An antibody Fv against a Halomonadaceae GIY-YIG domain-containing protein

The starting design was an antibody Fv that sat against helices, strands and loops of a GIY-YIG domain-containing protein from Halomonadaceae. No measurements enter this account; every structure and effect was predicted.

Target sequence: MALTTTTWYLYLLECRRGTYVGITNDLTKRYQAHRTGKGARYTRAHPPTALLGAQPFPDRATASQAEYRLKQRTPDQKRHWARQWPVEGWHPESE

Starting design: VH: QVQLVQSGAEVKKPGASVKVSCKASGYSLYSGILHWVRQAPGQGLEWMGYILPILELTKYNEKFKGKATMTSDTSASTAYMELSSLRSDDTAVYYCARQLTPSKGAGYWGQGTTVTVSS VL: DIVMTQSPSTLSASVGDRVTITCKASQSVSKKVAWYQQKPGKAPKLLISDASTLQSGVPSRFSGSGSGTEFTLTISSLQPDDFATYFCQQSLFGLLTFGQGTKLEIK

Structure prediction before any mutation:
């Protein structure tokens, strides 16, 4: 097995109010942090209810560039993006 | 029905540039990823890069950075790829191809644009 | 950089034969592998997505399998229309990396 670079994800959360854009190298761990109020100020105030989508990237720098651009999209465009990047087979409690 | 129609064949001299177009119909350019792939005569398929128009994001294969420039005009439903400083080894068929999600292959391909670079 | 290595490069076979083409990835790509058929002068045609999902309109004699780093395309009973070049392709991270191709020739 070849050693690989860590996959980074650009993701969109459905929250009790609005959506949250972020990046992570571990979707499950980051989602649970958001759910338990240890993720971000916004998601502590508006806890996540679902992971709407995630796009994988080969490194953090590339994911950050995409995060910047996604944050500038309208709410409808963010959701449209998320539907193109479903997290098939992912479950928030896997691992 | 999804269709990608590319611009016609080009014959260029070394040092010139060429701009290939790829017009989409039957879907929004905001839907999915649009790739450019080249194939030199008798050779395999070589990925050049993609545009993800909804994020205004372009990713190049490192081999083609500085050689290729990929853009899109969503109002015209058209993507473009420009090749600069053409050399004879840039002679190839250039394809655009649409991929909906990363778990799917590229299901729709343009017919290809032959670019011939010769003195 | 993920490298996809196909084998064999050229395969000679007869109508009715069972044919297997193998593709190895330099690192795990999960099931994000597709297979294409290409005939001279034509664009590639998608046969299989997600390692094993057959595209609509593709004959059932085509099948794919694998996960991680090793993938196969199998044609269970070769037909005259199947003589072409076949490519595997991975799409992890939305990047497309193609194998070098396998030319399937009539014997």

Numbering is sequential along each chain. Binder residues are marked HC (heavy chain) or LC (light chain), and unmarked residues belong to the target.

In CDR-H1, the backbones of HC Tyr30 and HC Gly32 hydrogen-bonded to Gln84, and HC Ile33 rested on Trp85. In CDR-H2, HC Ile54 lay against His80 and Trp81, HC Leu55 met Leu70 and Trp81, and HC Glu56 formed a backbone hydrogen bond to Arg69 and a salt bridge with Arg73. HC Pro102 in CDR-H3 touched Trp85, while LC Phe93 in CDR-L3 covered Thr7, Pro56, Phe57 and Pro58.

The first candidate, HC Tyr30 to Phe, seemed to match the starting design in predicted affinity, so the start remained the baseline. The bond to Gln84 survived, as it used the backbone and needed no hydroxyl.

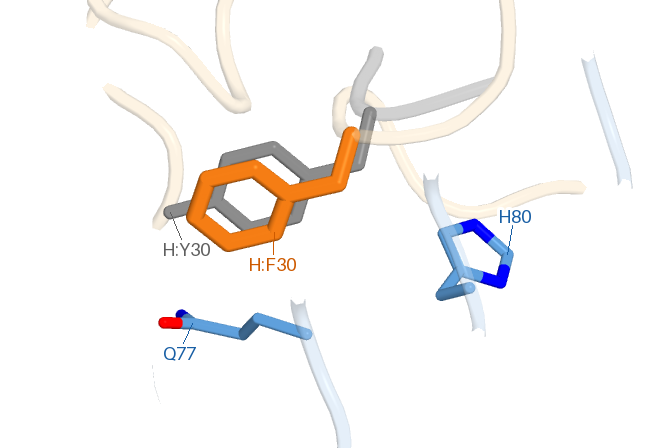
HC Tyr30 (gray) to Phe (orange), with target residues Gln77 and His80 (blue). Here and below, any dashes link polar atoms that lie close in one sampled model; the text goes by what most predictions agree on, which may be fewer bonds.

Introducing HC Ser31 to Gly brought no real shift in predicted binding. Both residues only grazed His80 and Gln84. New contacts from HC Tyr30 to Gln77 and HC Thr101 to Pro86 yielded no net benefit, and serine stayed.

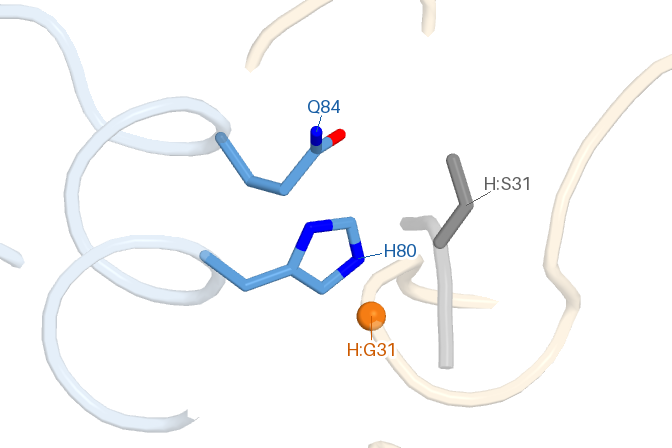
HC Ser31 to Gly, beside His80 and Gln84.

For HC Ile54 to Tyr, HC Leu100 to Ile and LC Phe93 to Pro together, the model reported impaired binding. The tyrosine kept His80 and Trp81 and added hydrogen bonds to Arg73 and Gln77, while HC residue 100 remained marginal. The proline, however, gave up Thr7 and Pro58, and in the shifted pose HC Leu55 left Trp81. No single swap could be blamed.

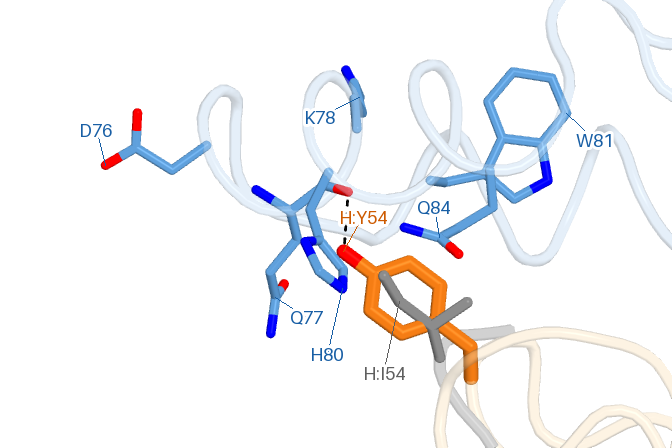
HC Ile54 to Tyr, near Gln77, His80 and Trp81.

The candidate combining HC Tyr30 to His, HC Ile54 to Val and HC Ser103 to Gly was classed as reducing predicted affinity. Histidine preserved the backbone bond to Gln84, the shorter valine held Trp81 but lost His80, and glycine dropped a faint contact with Glu88. Thinner packing was a plausible cause.

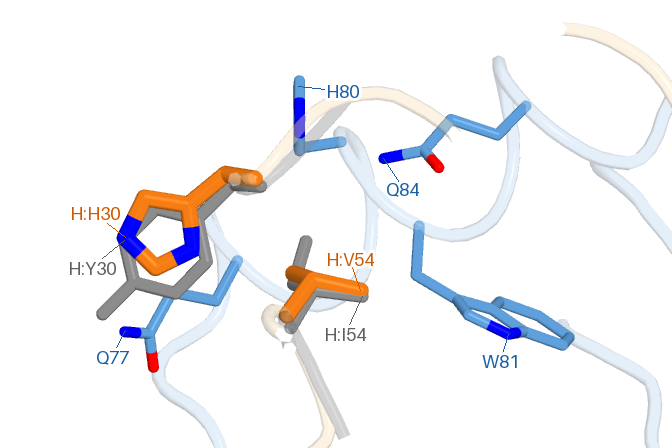
HC Ile54 to Val and HC Tyr30 to His, with Gln77, His80, Trp81 and Gln84.

With HC Leu55 to Trp, computed affinity appeared lower than the baseline's. The indole reached beyond Leu70 and Trp81 to Leu10, Phe57, Ala66, Arg69 and Arg73, and hydrogen-bonded to Gln55. Yet the binder moved, parting HC Ile33 from Trp85 and HC Ile54 from His80 and breaking the HC Glu56 salt bridge. The bulky ring probably fitted only at its neighbours' expense.

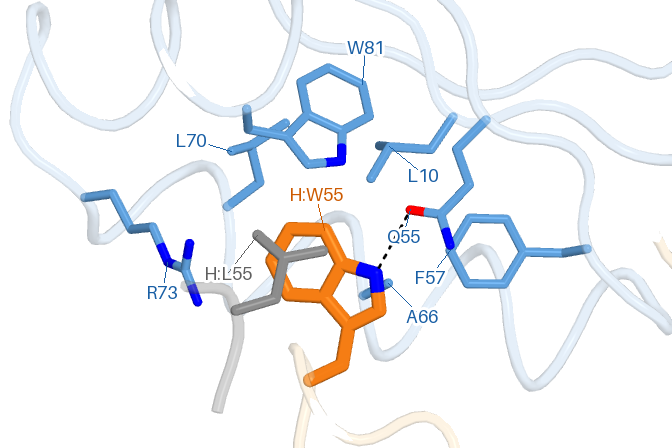
HC Leu55 to Trp, among Leu10, Gln55, Ala66, Leu70 and Trp81.

Swapping HC Leu55 to Tyr produced a steep decline in predicted binding. No reliable pose emerged, so contacts could not explain it, although a long, hydroxyl-tipped ring may suit the nonpolar site at Leu70 and Trp81 poorly.

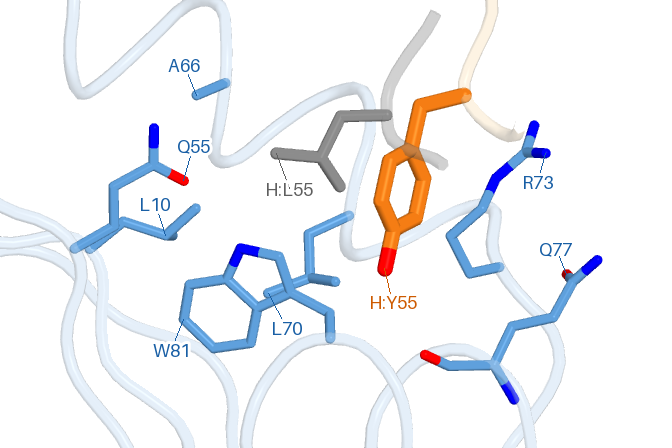
HC Leu55 to Tyr, overlaid on the baseline pose near Leu10, Leu70 and Trp81.

Modelling HC Gly32 to Tyr with HC Leu52 to Gln indicated improved binding, and this candidate became the baseline. Tyrosine lay against Gln84 where glycine had offered a backbone bond. Glutamine's amide hydrogen-bonded to Gln55, which leucine had merely brushed. Nearby, HC Ile54 lost His80 but gained a backbone bond to Arg73. Either swap could have supplied the benefit.

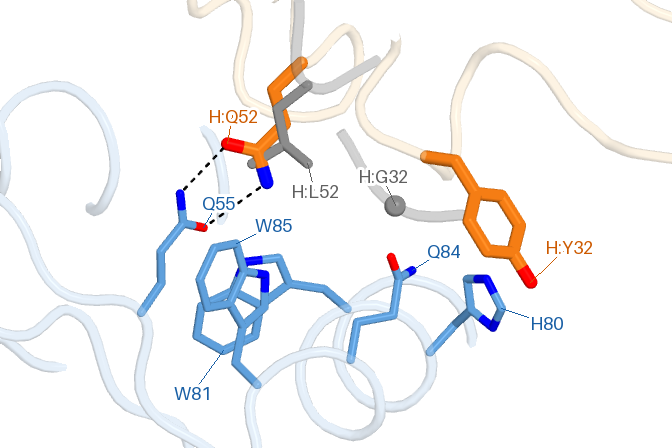
HC Leu52 to Gln and HC Gly32 to Tyr, with Gln55, His80, Gln84 and Trp85.

The combination of HC Ser31 to Arg, HC Tyr50 to Val and LC Phe93 to Met was predicted to be roughly affinity-neutral and was not kept. Arginine stayed on His80 and exchanged a backbone bond to Gln84 for a salt bridge with Asp76. Methionine held Pro56 and traded Thr7 for Phe57, while HC residue 50 made no lasting contact in either form. Gains and losses may have cancelled.

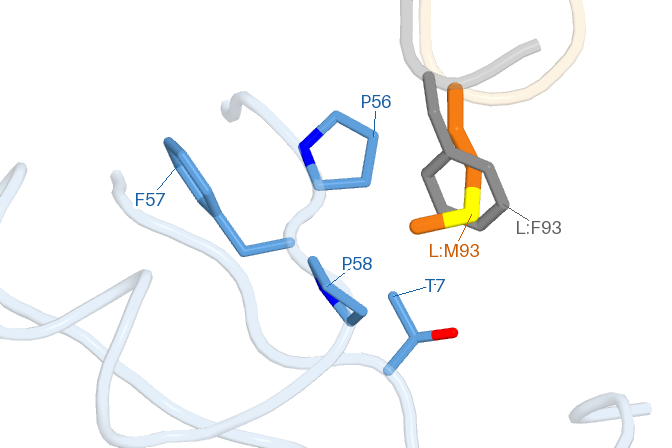
LC Phe93 to Met, with Thr7, Pro56, Phe57 and Pro58.

A candidate carrying HC Tyr50 to Phe, HC Ile54 to Tyr and HC Leu55 to Arg appeared far below the baseline in predicted affinity. It could not be placed with any certainty. Added bulk and charge where aliphatic side chains had met Leu70 and Trp81 offered a possible reason.

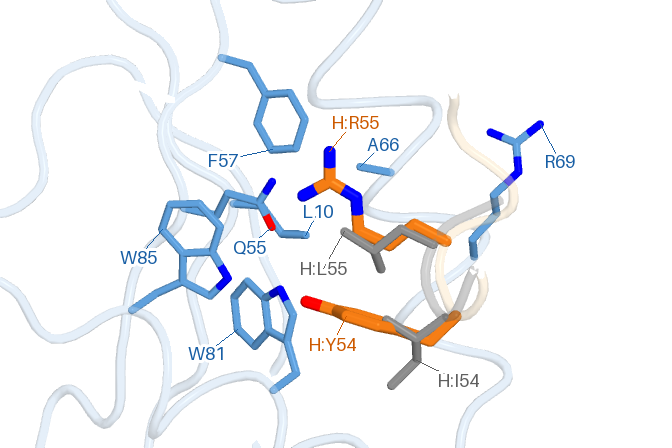
HC Leu55 to Arg and HC Ile54 to Tyr, overlaid on the baseline pose near Leu10, Ala66, Arg69 and Trp81.

Introducing HC Ile54 to Tyr with HC Leu55 to Glu gave a large decline in predicted binding, again without a dependable pose. Burying a carboxylate against Leu70 would presumably be costly, though the tyrosine's share was not separated.

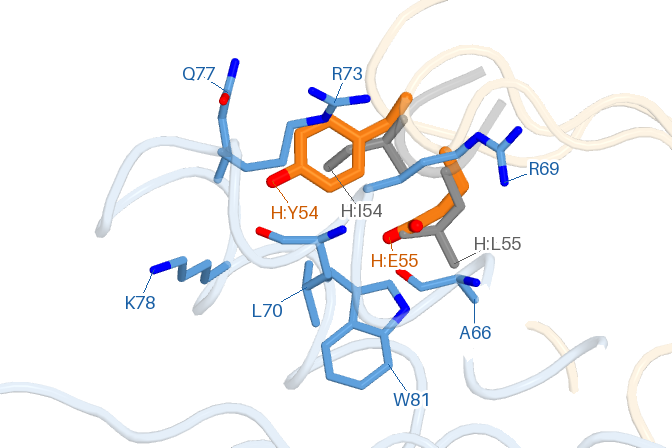
HC Ile54 to Tyr and HC Leu55 to Glu, overlaid on the baseline pose near Leu70, Arg73 and Trp81.

For HC Tyr30 to Phe, now made on the newer baseline, the model returned improved binding, and the swap was carried forward. Tyrosine had leaned on Gln77 alone, whereas phenylalanine also reached Arg73, though HC Leu55 slipped off Trp81. The earlier neutral result suggested that the swap paid only once this ring lay against the target.

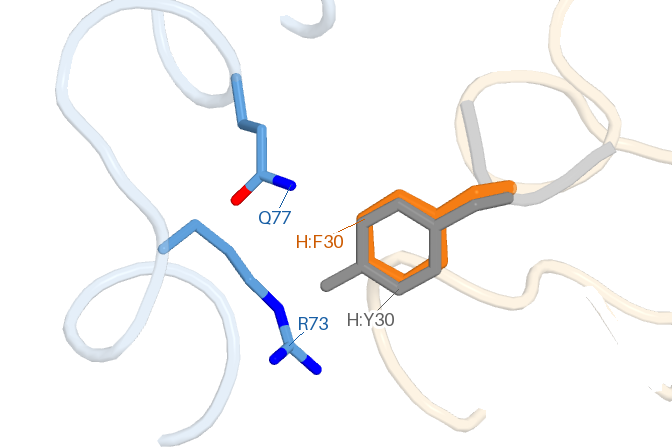
HC Tyr30 to Phe, beside Arg73 and Gln77.

HC Phe30 to Asn was computed to be affinity-reducing. The small amide lost Arg73 and scarcely reached Gln77, and HC Leu55 lost contact with Leu10. A broad nonpolar face probably covered the long arginine and glutamine side chains better.

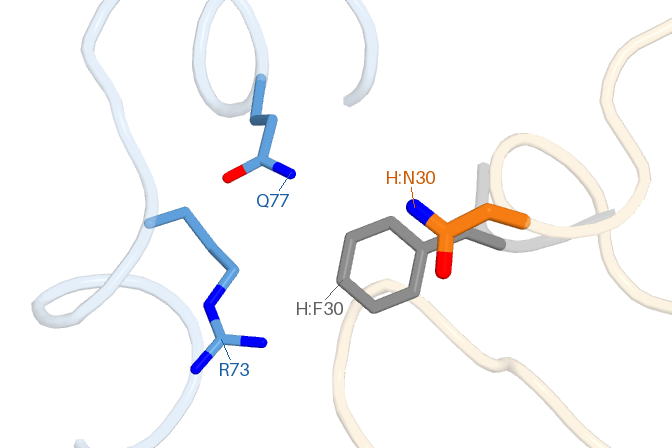
HC Phe30 to Asn, beside Arg73 and Gln77.

With HC Thr101 to Gln, HC Pro102 to Tyr and LC Gly94 to Ser, predicted affinity appeared higher, and all three entered the baseline. Where threonine had skimmed Gln84, the longer glutamine lay along Gln84 and Pro86 and hydrogen-bonded to the Arg83 backbone. Tyrosine kept Trp85, added Pro56 and made a backbone-to-backbone bond with Gln84, perhaps enabled by the amide hydrogen that proline lacks. LC residue 94 remained at the fringe of Trp85, and HC Lys104 gained a salt bridge with Glu88. The contacts pointed to CDR-H3, but no swap was tested alone.

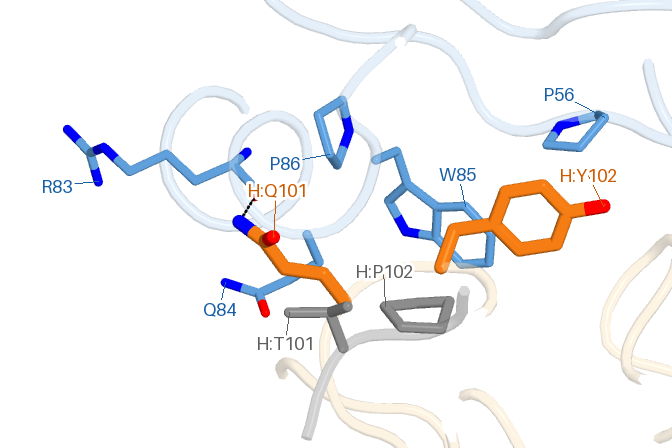
HC Pro102 to Tyr and HC Thr101 to Gln, with Pro56, Arg83, Gln84, Trp85 and Pro86.

Returning HC Gln52 to Leu left predicted binding about the same, and glutamine was retained. The hydrogen bond to Gln55 disappeared, so it seemed dispensable here. This hinted that HC Tyr32 had mattered more in the earlier pair, although the background had since changed.

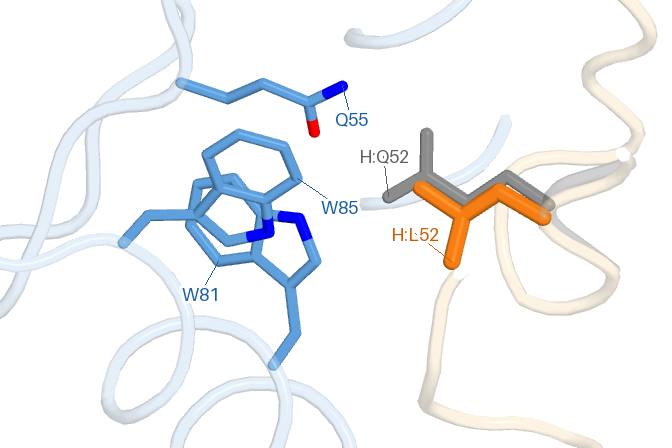
HC Gln52 to Leu, with Gln55, Trp81 and Trp85.

Model output for HC Leu55 to Asp showed severely impaired binding. Leucine had nestled among Leu10, Ala66 and Leu70, whereas aspartate met only Arg69, and CDR-H1 lost contacts with Arg73 and His80. The short, charged side chain probably could not occupy that hydrophobic pocket.

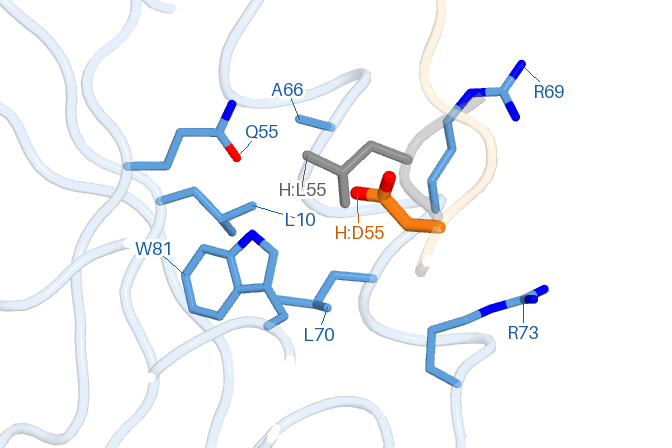
HC Leu55 to Asp, with Leu10, Ala66, Arg69 and Leu70.

The candidate joining HC Tyr32 to Thr, HC Glu56 to Tyr and LC Ser94 to Phe was predicted to be strongly affinity-reducing. Threonine kept Gln84 but lost His80. The new tyrosine still hydrogen-bonded to Arg69 and Arg73 but, being neutral, forfeited the salt bridges. Phenylalanine gained Gln55, Pro56 and Trp85, while HC Gln101 lost its hold on Arg83 and Gln84. The added nonpolar contact apparently did not offset these losses, whose separate weights were unknown.

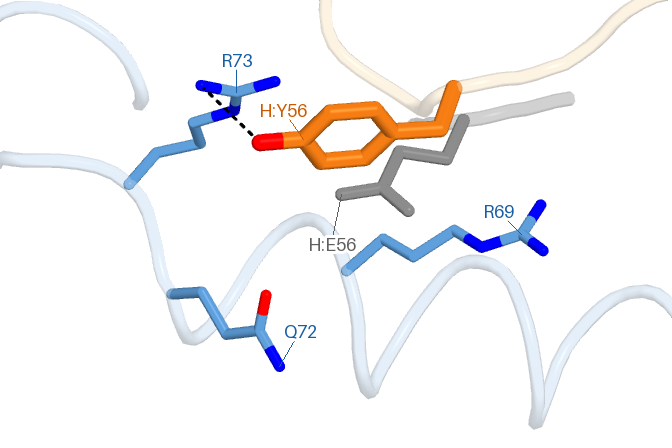
HC Glu56 to Tyr, with Arg69, Gln72 and Arg73.

The best design therefore carried HC Tyr30 to Phe, HC Gly32 to Tyr, HC Leu52 to Gln, HC Thr101 to Gln, HC Pro102 to Tyr and LC Gly94 to Ser. Its interface was modelled with confidence, and its predicted binding was far better than the starting design's.

Final design: VH: QVQLVQSGAEVKKPGASVKVSCKASGYSLFSYILHWVRQAPGQGLEWMGYIQPILELTKYNEKFKGKATMTSDTSASTAYMELSSLRSDDTAVYYCARQLQYSKGAGYWGQGTTVTVSS VL: DIVMTQSPSTLSASVGDRVTITCKASQSVSKKVAWYQQKPGKAPKLLISDASTLQSGVPSRFSGSGSGTEFTLTISSLQPDDFATYFCQQSLFSLLTFGQGTKLEIK

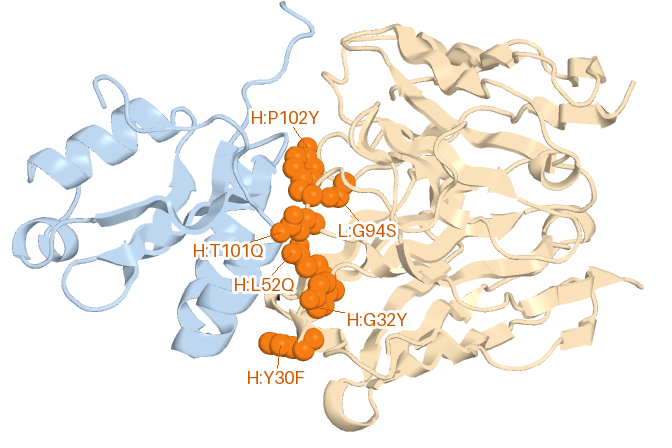
The final complex, with the target pale blue, the binder pale orange and side chains that differ from the start as orange spheres.

The predictions most clearly favored a medium-sized aliphatic side chain, leucine, at HC position 55, facing Leu10, Ala66 and Leu70. Around it they favored a nonpolar ring at HC 30 over Arg73 and Gln77 and, on the evidence of combined swaps, isoleucine at HC 54 against Trp81 and an acid at HC 56 beside Arg69 and Arg73. With the same caveat, they favored tyrosine at HC 32 against His80 and Gln84, glutamine at HC 101 and tyrosine at HC 102 along Arg83 to Pro86, and a sizeable hydrophobic residue at LC 93 over Pro56. HC positions 31, 50 and 52 appeared more tolerant. The changes to avoid were charge or aromatic bulk at HC 55, a small polar residue at HC 30 and, less certainly, tyrosine at HC 54 or loss of the acid at HC 56.